# Replacements in a minibinder against a Bacillota S24-like peptidase

An exposed stretch of β-strand poses two chemical problems for a binder. Its backbone needs hydrogen-bond partners that can compete with water, while its side chains need a complementary surface. The target here, a Peptidase S24-like protein from Bacillota, presents such a strand, with aliphatic residues set among acidic and basic ones. The structures and binding changes described below all come from a predictive model, and none is measured.

Target sequence: MTEIGIDDGDLVLIRQQDHADEGQIVVALVEREDATLKRYFPEPKKKRIRLHPENSSMADIYADAKDVIIQGVAVKVIKVNDLS

Starting binder, 65 residues: QLDLFNAKFNLFLIPVRPGFIPIPRDEWITGRQVSHVKDKRERELFKRAFERLKNDPEVQELVAQ

The binder lays its own strand, around residues 11 to 16, along the target's, and adds contacts from the following loop and its second and third helices. Each trial modifies the parent, meaning the best design up to that point. Target residues are always labelled as such, and all others belong to the binder.

## The strand and its surrounding loops and helices

Trial 1 combines R17D, F20V, R52L and L62F, and predicted binding is greatly reduced. In the parent, F20 rests on target T2, I6, E54 and N55, R52 hydrogen-bonds to the backbone of target D82, and L62 lies against target R15 and V75. R17 only grazes target D8, although aspartate would bring like charges together there. The variant has no reliable docked structure, so the cause cannot be located.

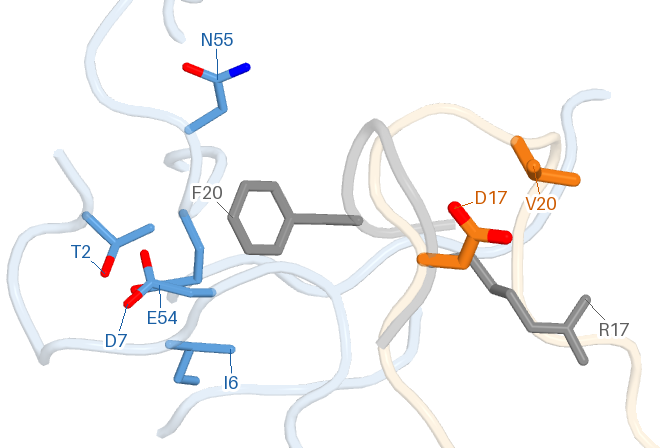
F20V and R17D, with the variant laid onto the parent's pose near target T2, I6, D7, E54 and N55; old side chains are gray, new ones orange and target residues blue. Only one of the repeated predictions is pictured each time, with dashes for its possible hydrogen bonds; only those that persist from model to model count as bonds in the text.

Trial 2 reverses a loop charge with R25E, leaving predicted binding essentially unchanged. Both arginine and glutamate hydrogen-bond to target Q16. A glutamine amide can donate or accept a hydrogen bond, which may explain why either charge serves. The parent keeps R25.

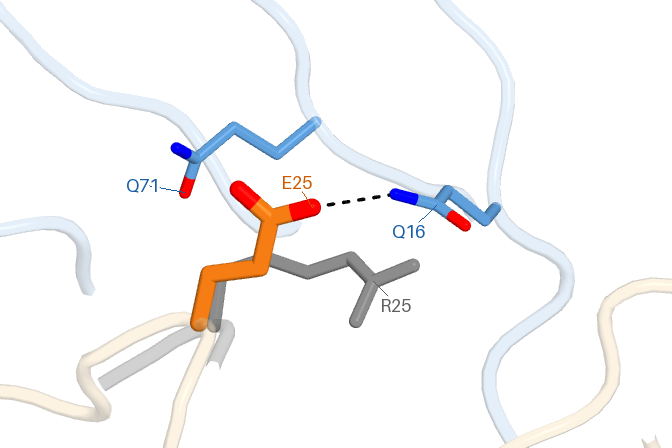
R25E beside target Q16 and Q71.

In trial 3, L11Y, V16K, P18L and G19N are strongly disfavored by the calculation. The parent's L11 packs against target L13 and R15, while P18 and, faintly, G19 touch target D8. V16 makes backbone hydrogen bonds to target G9 and D10 and sets its side chain against target I6. Lysine may fit poorly in that partly nonpolar spot, but the model cannot place this variant with confidence, and no replacement is isolated.

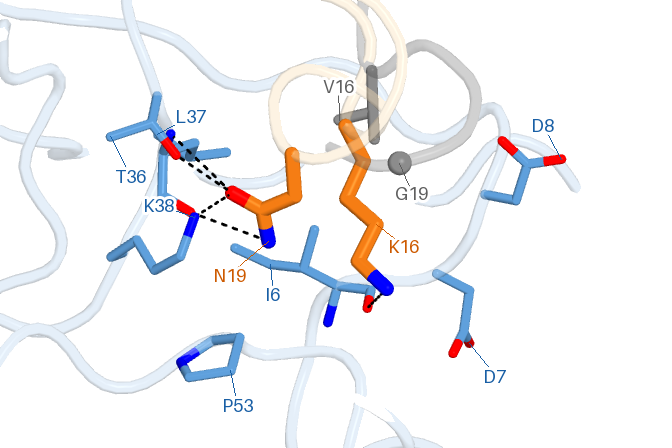
V16K and G19N near target I6, D7, D8, T36 and L37.

R32A, in trial 4, has no appreciable effect on computed binding. Neither side chain makes a consistent target contact from this position in the first helix, so the interface has little to lose. The replacement is not retained.

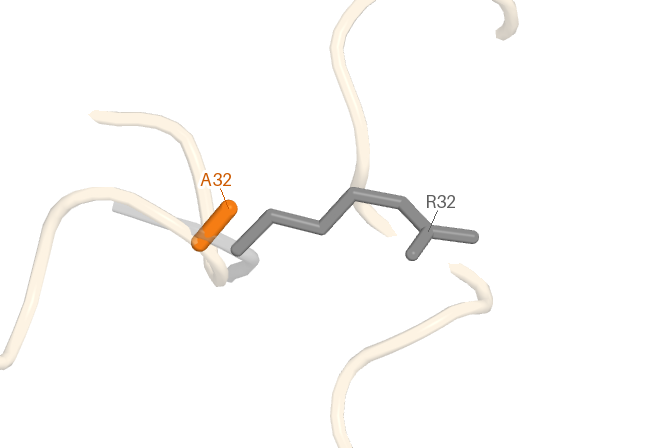
R32A, with no target residue near enough to be drawn.

Trial 5 introduces L53A in the second helix, and computed binding goes down. Leucine fills the space against target L13, K76 and I78, whereas alanine only brushes the two aliphatic residues. The likely cost is the loss of buried nonpolar surface.

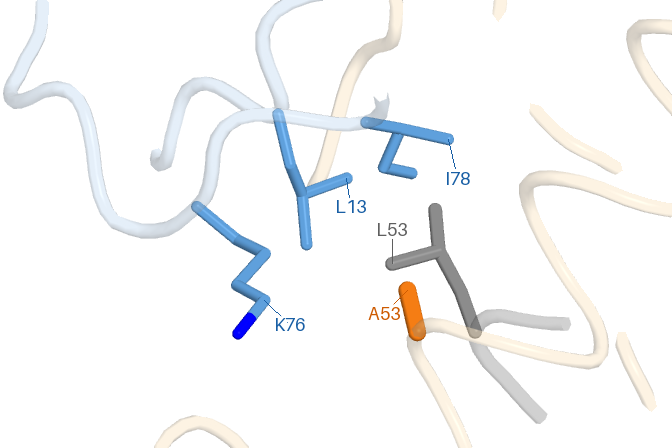
L53A facing target L13, K76 and I78.

## Strand pairing and the contacts near target K76

Trial 6 brings together F12Y, L13R, R17Q and R52K, with about the same predicted binding as the parent. The strand nevertheless slips in register. Y12 pairs with target V12 instead of target I14, and K8 takes over the backbone bond from N10 to target Q16. R13 leaves target L13 and hydrogen-bonds to the backbone of target G9. Q17 remains marginal, and K52 loses the bond to target D82. New contacts, including F9 against target L13 and R15, may offset the losses. The parent stands.

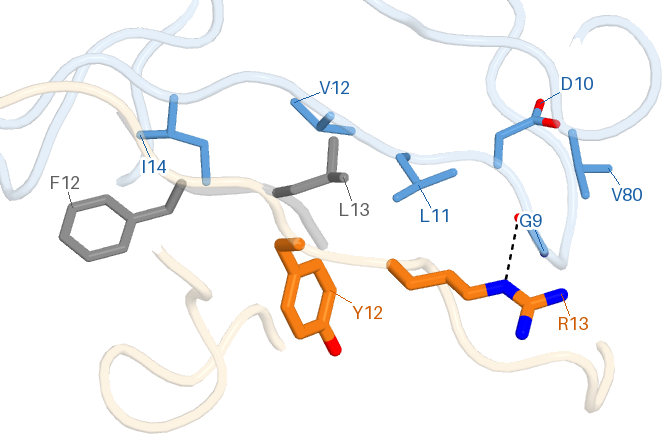
L13R and F12Y near target G9, D10, L11, V12 and I14, with the old binder laid onto the new pose.

With E58F in trial 7, the model finds binding about as likely as before. The third helix gives up a salt bridge to target K76 and gains packing against target V75. The two may be of similar value, particularly as D56 also pairs with that lysine in the parent. E58 stays.

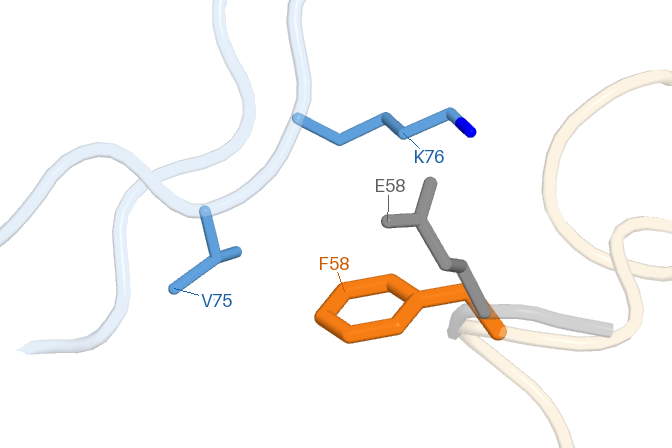
E58F beside target V75 and K76.

Trial 8 makes F9Y, V16I, L53R and E58D, and computed binding falls sharply. F9 has little contact in the parent, but the other replacements enlarge the valine against target I6, put a positive charge in place of a packed leucine beside target K76, and shorten one of that lysine's acidic partners. L53R is a plausible culprit given trial 5, although no dependable complex emerges to show this.

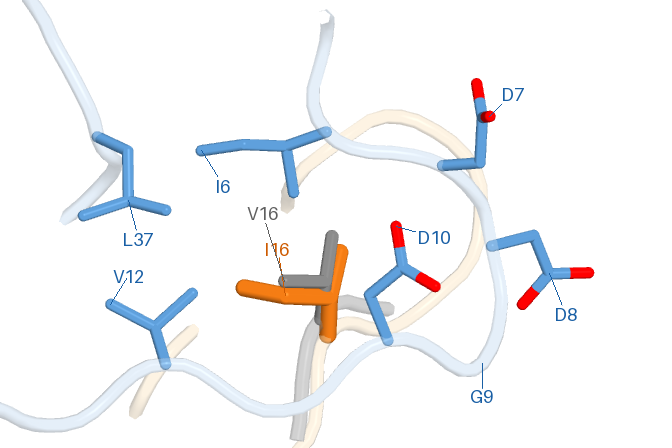
V16I among target I6, D7, D10, V12 and L37.

The set in trial 9, L11M, F12M, R52H and D56H, is expected to hurt considerably. Flexible methionines replace the strand side chains that lie on target L13, R15 and Q16. Histidines replace the hydrogen-bond donor to target D82 and a salt-bridge partner of target K76. The binder's placement is too uncertain to say which change matters.

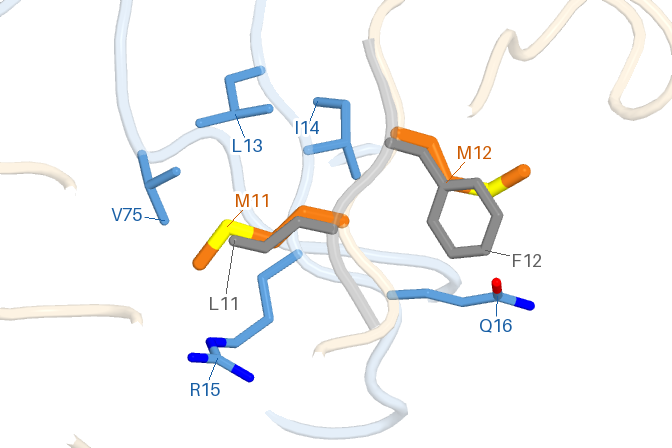
F12M and L11M along target L13, I14, R15, Q16 and V75.

## Side chains along the strand and the adjoining loop

Trial 10 tests F12L alone, and predicted binding is reduced. Leucine preserves both the backbone bond to target I14 and the contact with target Q16. Elsewhere, R25 loses its hydrogen bond to that glutamine and G19 gains one to target D8. A flat ring may suit the glutamine better than a branched chain, though the contacts give no clear explanation.

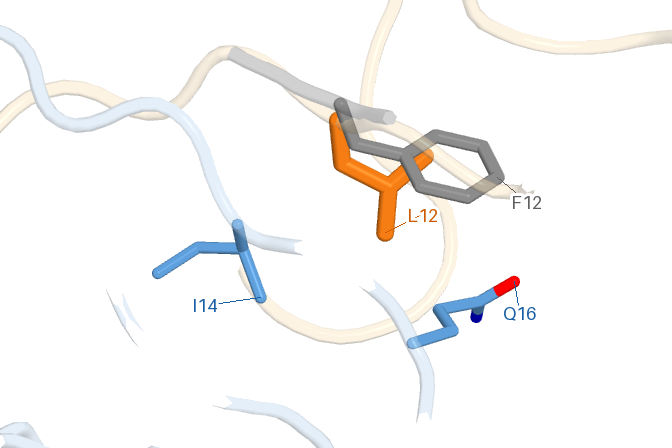
F12L next to target I14 and Q16.

L13E, in trial 11, is disfavored by the calculation. Leucine packs against target L11 and L13, but glutamate sits by target G9 and L11 in a shifted pose. The backbone bonds from N10 and F12 disappear, and K8 pairs with target Q16. As with the arginine in trial 6, a charge here accompanies a slipped strand, suggesting that leucine helps set the register. Arginine may cope better because it can bond to the target backbone, although it comes with other changes.

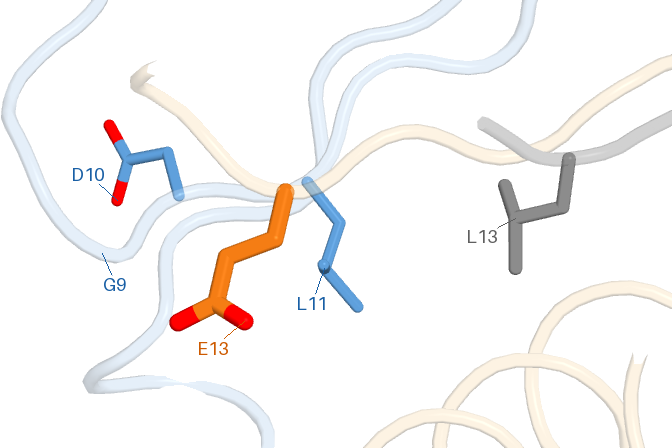
L13E near target G9, D10 and L11, with the old binder laid onto the new pose.

Trial 12 combines P15L, F20M, I21P and V63L, and predicted binding is improved. P15 scarcely reaches the target, whereas L15 packs against target G9 and L11. Leucine also restores a backbone NH and generally suits a strand better than proline. M20 exchanges the phenylalanine's contacts for target M58 in this structure, P21 stays at the fringe of target T36, and L63 has no lasting contact. A49 also gains a contact with target L11. Better strand packing is a reasonable inference, but no single replacement can be credited. All four enter the new parent.

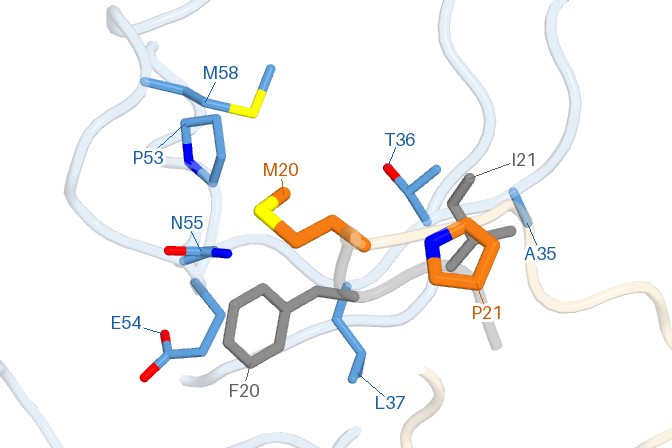
F20M and I21P near target T36, E54, N55 and M58.

In trial 13, L11F, F12H, V16L and W28Q make the design less likely to bind, by the model. F11 adds a contact with target V75, H12 hydrogen-bonds to target Q16, and L16 reaches target V12 and L37. However, Q28 loses all of the tryptophan's packing on target I14, Q16, V27 and Q71, and P22, I23 and R25 also lose contacts. Loosening of this loop may outweigh the gains along the strand.

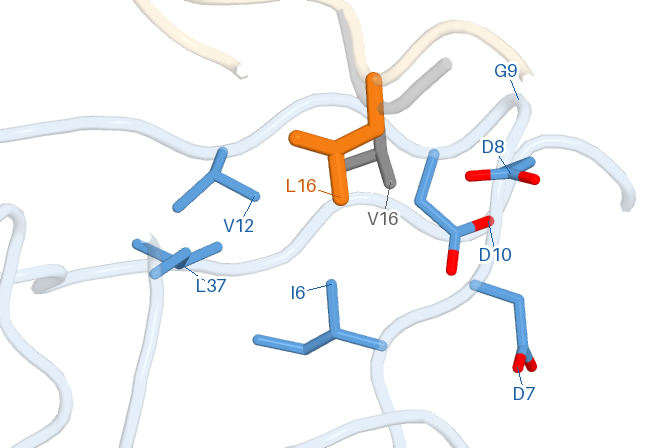
V16L among target I6, G9, D10, V12 and L37.

Trial 14 applies N10L, L13Y, M20Q and R48K, and computed binding drops steeply. The pose shifts, and the backbone bonds from positions 10 and 12 to target Q16 and I14 are lost. Y13 and Q20 find no stable partners, and K48 only skims target L83, where arginine packed. Replacing L13 again coincides with disrupted pairing, though the other changes may contribute.

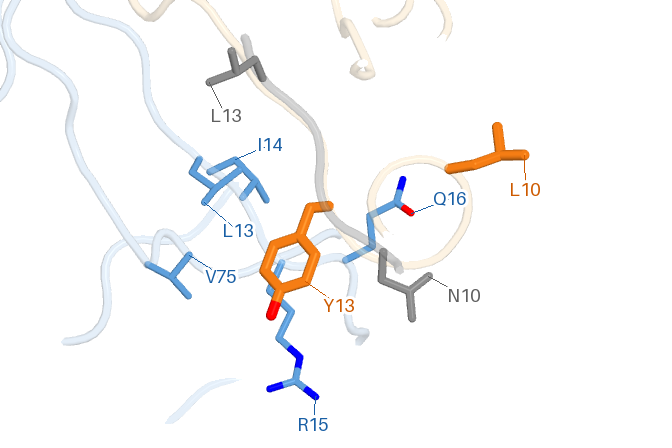
L13Y and N10L near target L13, I14, R15 and Q16, with the old binder laid onto the new pose.

## The second helix, the loop and the strand

N10G, I14V, P22G and A49P, together in trial 15, are heavily disfavored by the calculation. Valine shortens a side chain packed against target V12, I14 and L37. The glycines add flexibility at contacts with target Q16 and D34, and proline may distort the helix where it faces target L11 and L83. These remain chemical possibilities, since the model settles on no credible arrangement.

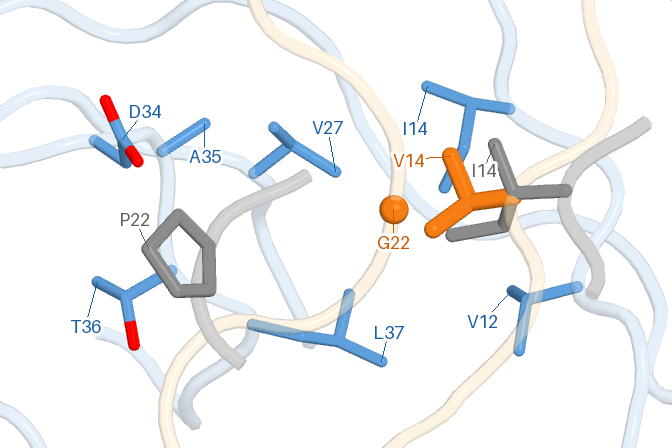
I14V and P22G near target V12, I14, D34, T36 and L37.

Trial 16 makes A49G alone, and computed binding goes up. Alanine packs against target L11 and L83, whereas glycine only lightly touches these and target I78. Removing the methyl group might let the helix settle more comfortably, despite glycine's usual cost to helix stability, but the contacts do not account for the gain. G49 is carried into the new parent.

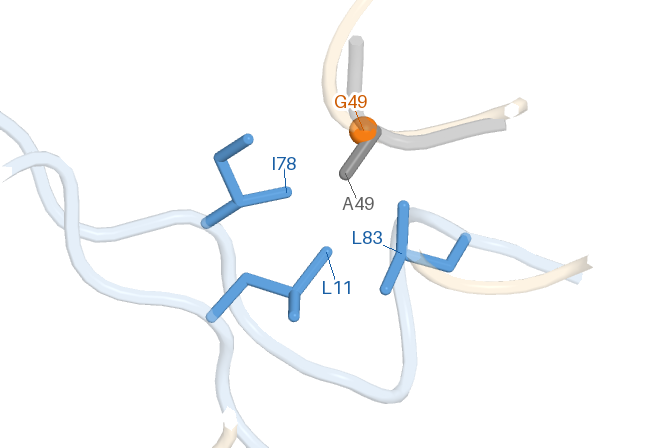
A49G facing target L11, I78 and L83.

Trial 17 isolates F12H, and predicted binding is largely unchanged. Histidine keeps the backbone bond to target I14 but not the packing on target Q16. Taken with the result for leucine, this suggests that a flat ring matters more here than hydrophobicity. It also makes F12H a less likely cause of the decline in trial 13. The parent keeps F12.

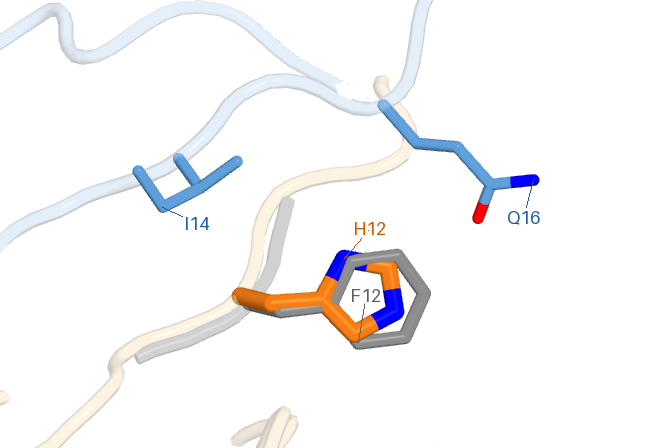
F12H next to target I14 and Q16.

G19V, in trial 18, is expected to hurt. In the current parent, the G19 backbone hydrogen-bonds to target N55. Valine loses that bond, and neighboring M20 loses its contacts in this parent with target I6, D7 and E54. The loop probably relies on a backbone shape that is easy for glycine and awkward for a β-branched residue.

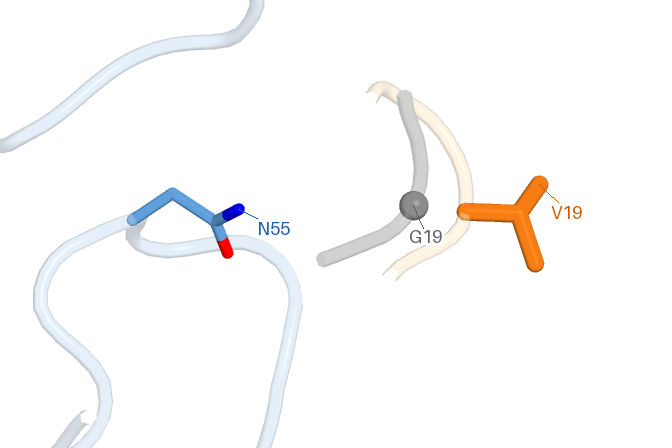
G19V near target N55.

Trial 19 combines L11F, F12V, P22A and L53N, making the design much less likely to bind, by the model. F11 keeps target L13 but loses target R15, V12 retains the contacts of F12 without its ring, and A22 no longer reaches target T36. N53 trades its nonpolar packing for a hydrogen bond to target K76. The changes at positions 12 and 53 echo trials 10 and 5, but their shares cannot be separated.

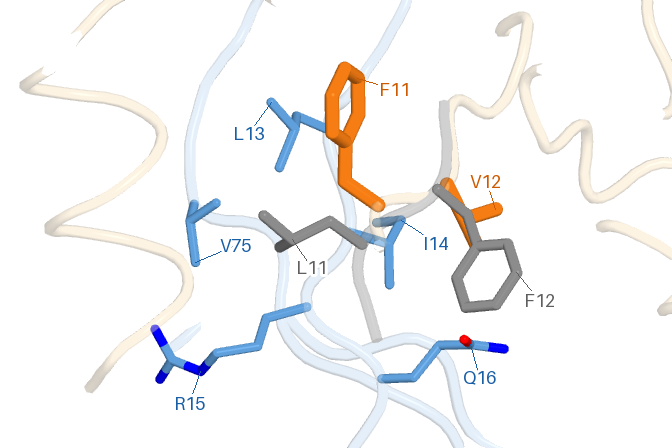
F12V and L11F along target L13, I14, R15, Q16 and V75.

## The resulting interface

The best design is the product of trial 16, carrying P15L, F20M, I21P, A49G and V63L. Its predicted binding is greatly improved over the start, and its interface is modelled with confidence.

Final sequence: QLDLFNAKFNLFLILVRPGMPPIPRDEWITGRQVSHVKDKRERELFKRGFERLKNDPEVQELLAQ

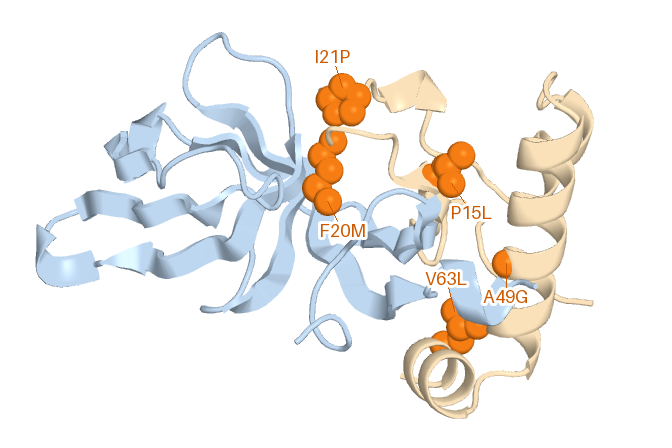
The whole final complex, with the target pale blue, the binder pale orange and the side chains that differ from the start as orange spheres.

## What the target asks of a binder

The predictions favor a paired strand, with N10, F12, I14 and V16 hydrogen-bonding to the target backbone from G9 to Q16. They favor leucine at position 13 and a flat ring at position 12. The best design also has aliphatic residues at 11, 14, 15 and 16, although these are varied only in combinations.

Beside the strand, the calculations favor glycine at 19, whose loop holds M20 against target I6 and N55, and, less certainly, a large aromatic at 28 over target I14 and V27. In the second helix they favor leucine at 53, against target L13 and I78, and glycine over alanine at 49. Position 25 accepts either charge, position 58 can trade its salt bridge for packing, and position 32 tolerates alanine.

The changes to avoid, by the model, are an acid at 13, leucine at 12, valine at 19 and a shortened side chain at 53. Charged or polar residues at 53 and proline at 49 also warrant caution, though they appear only within disfavored combinations.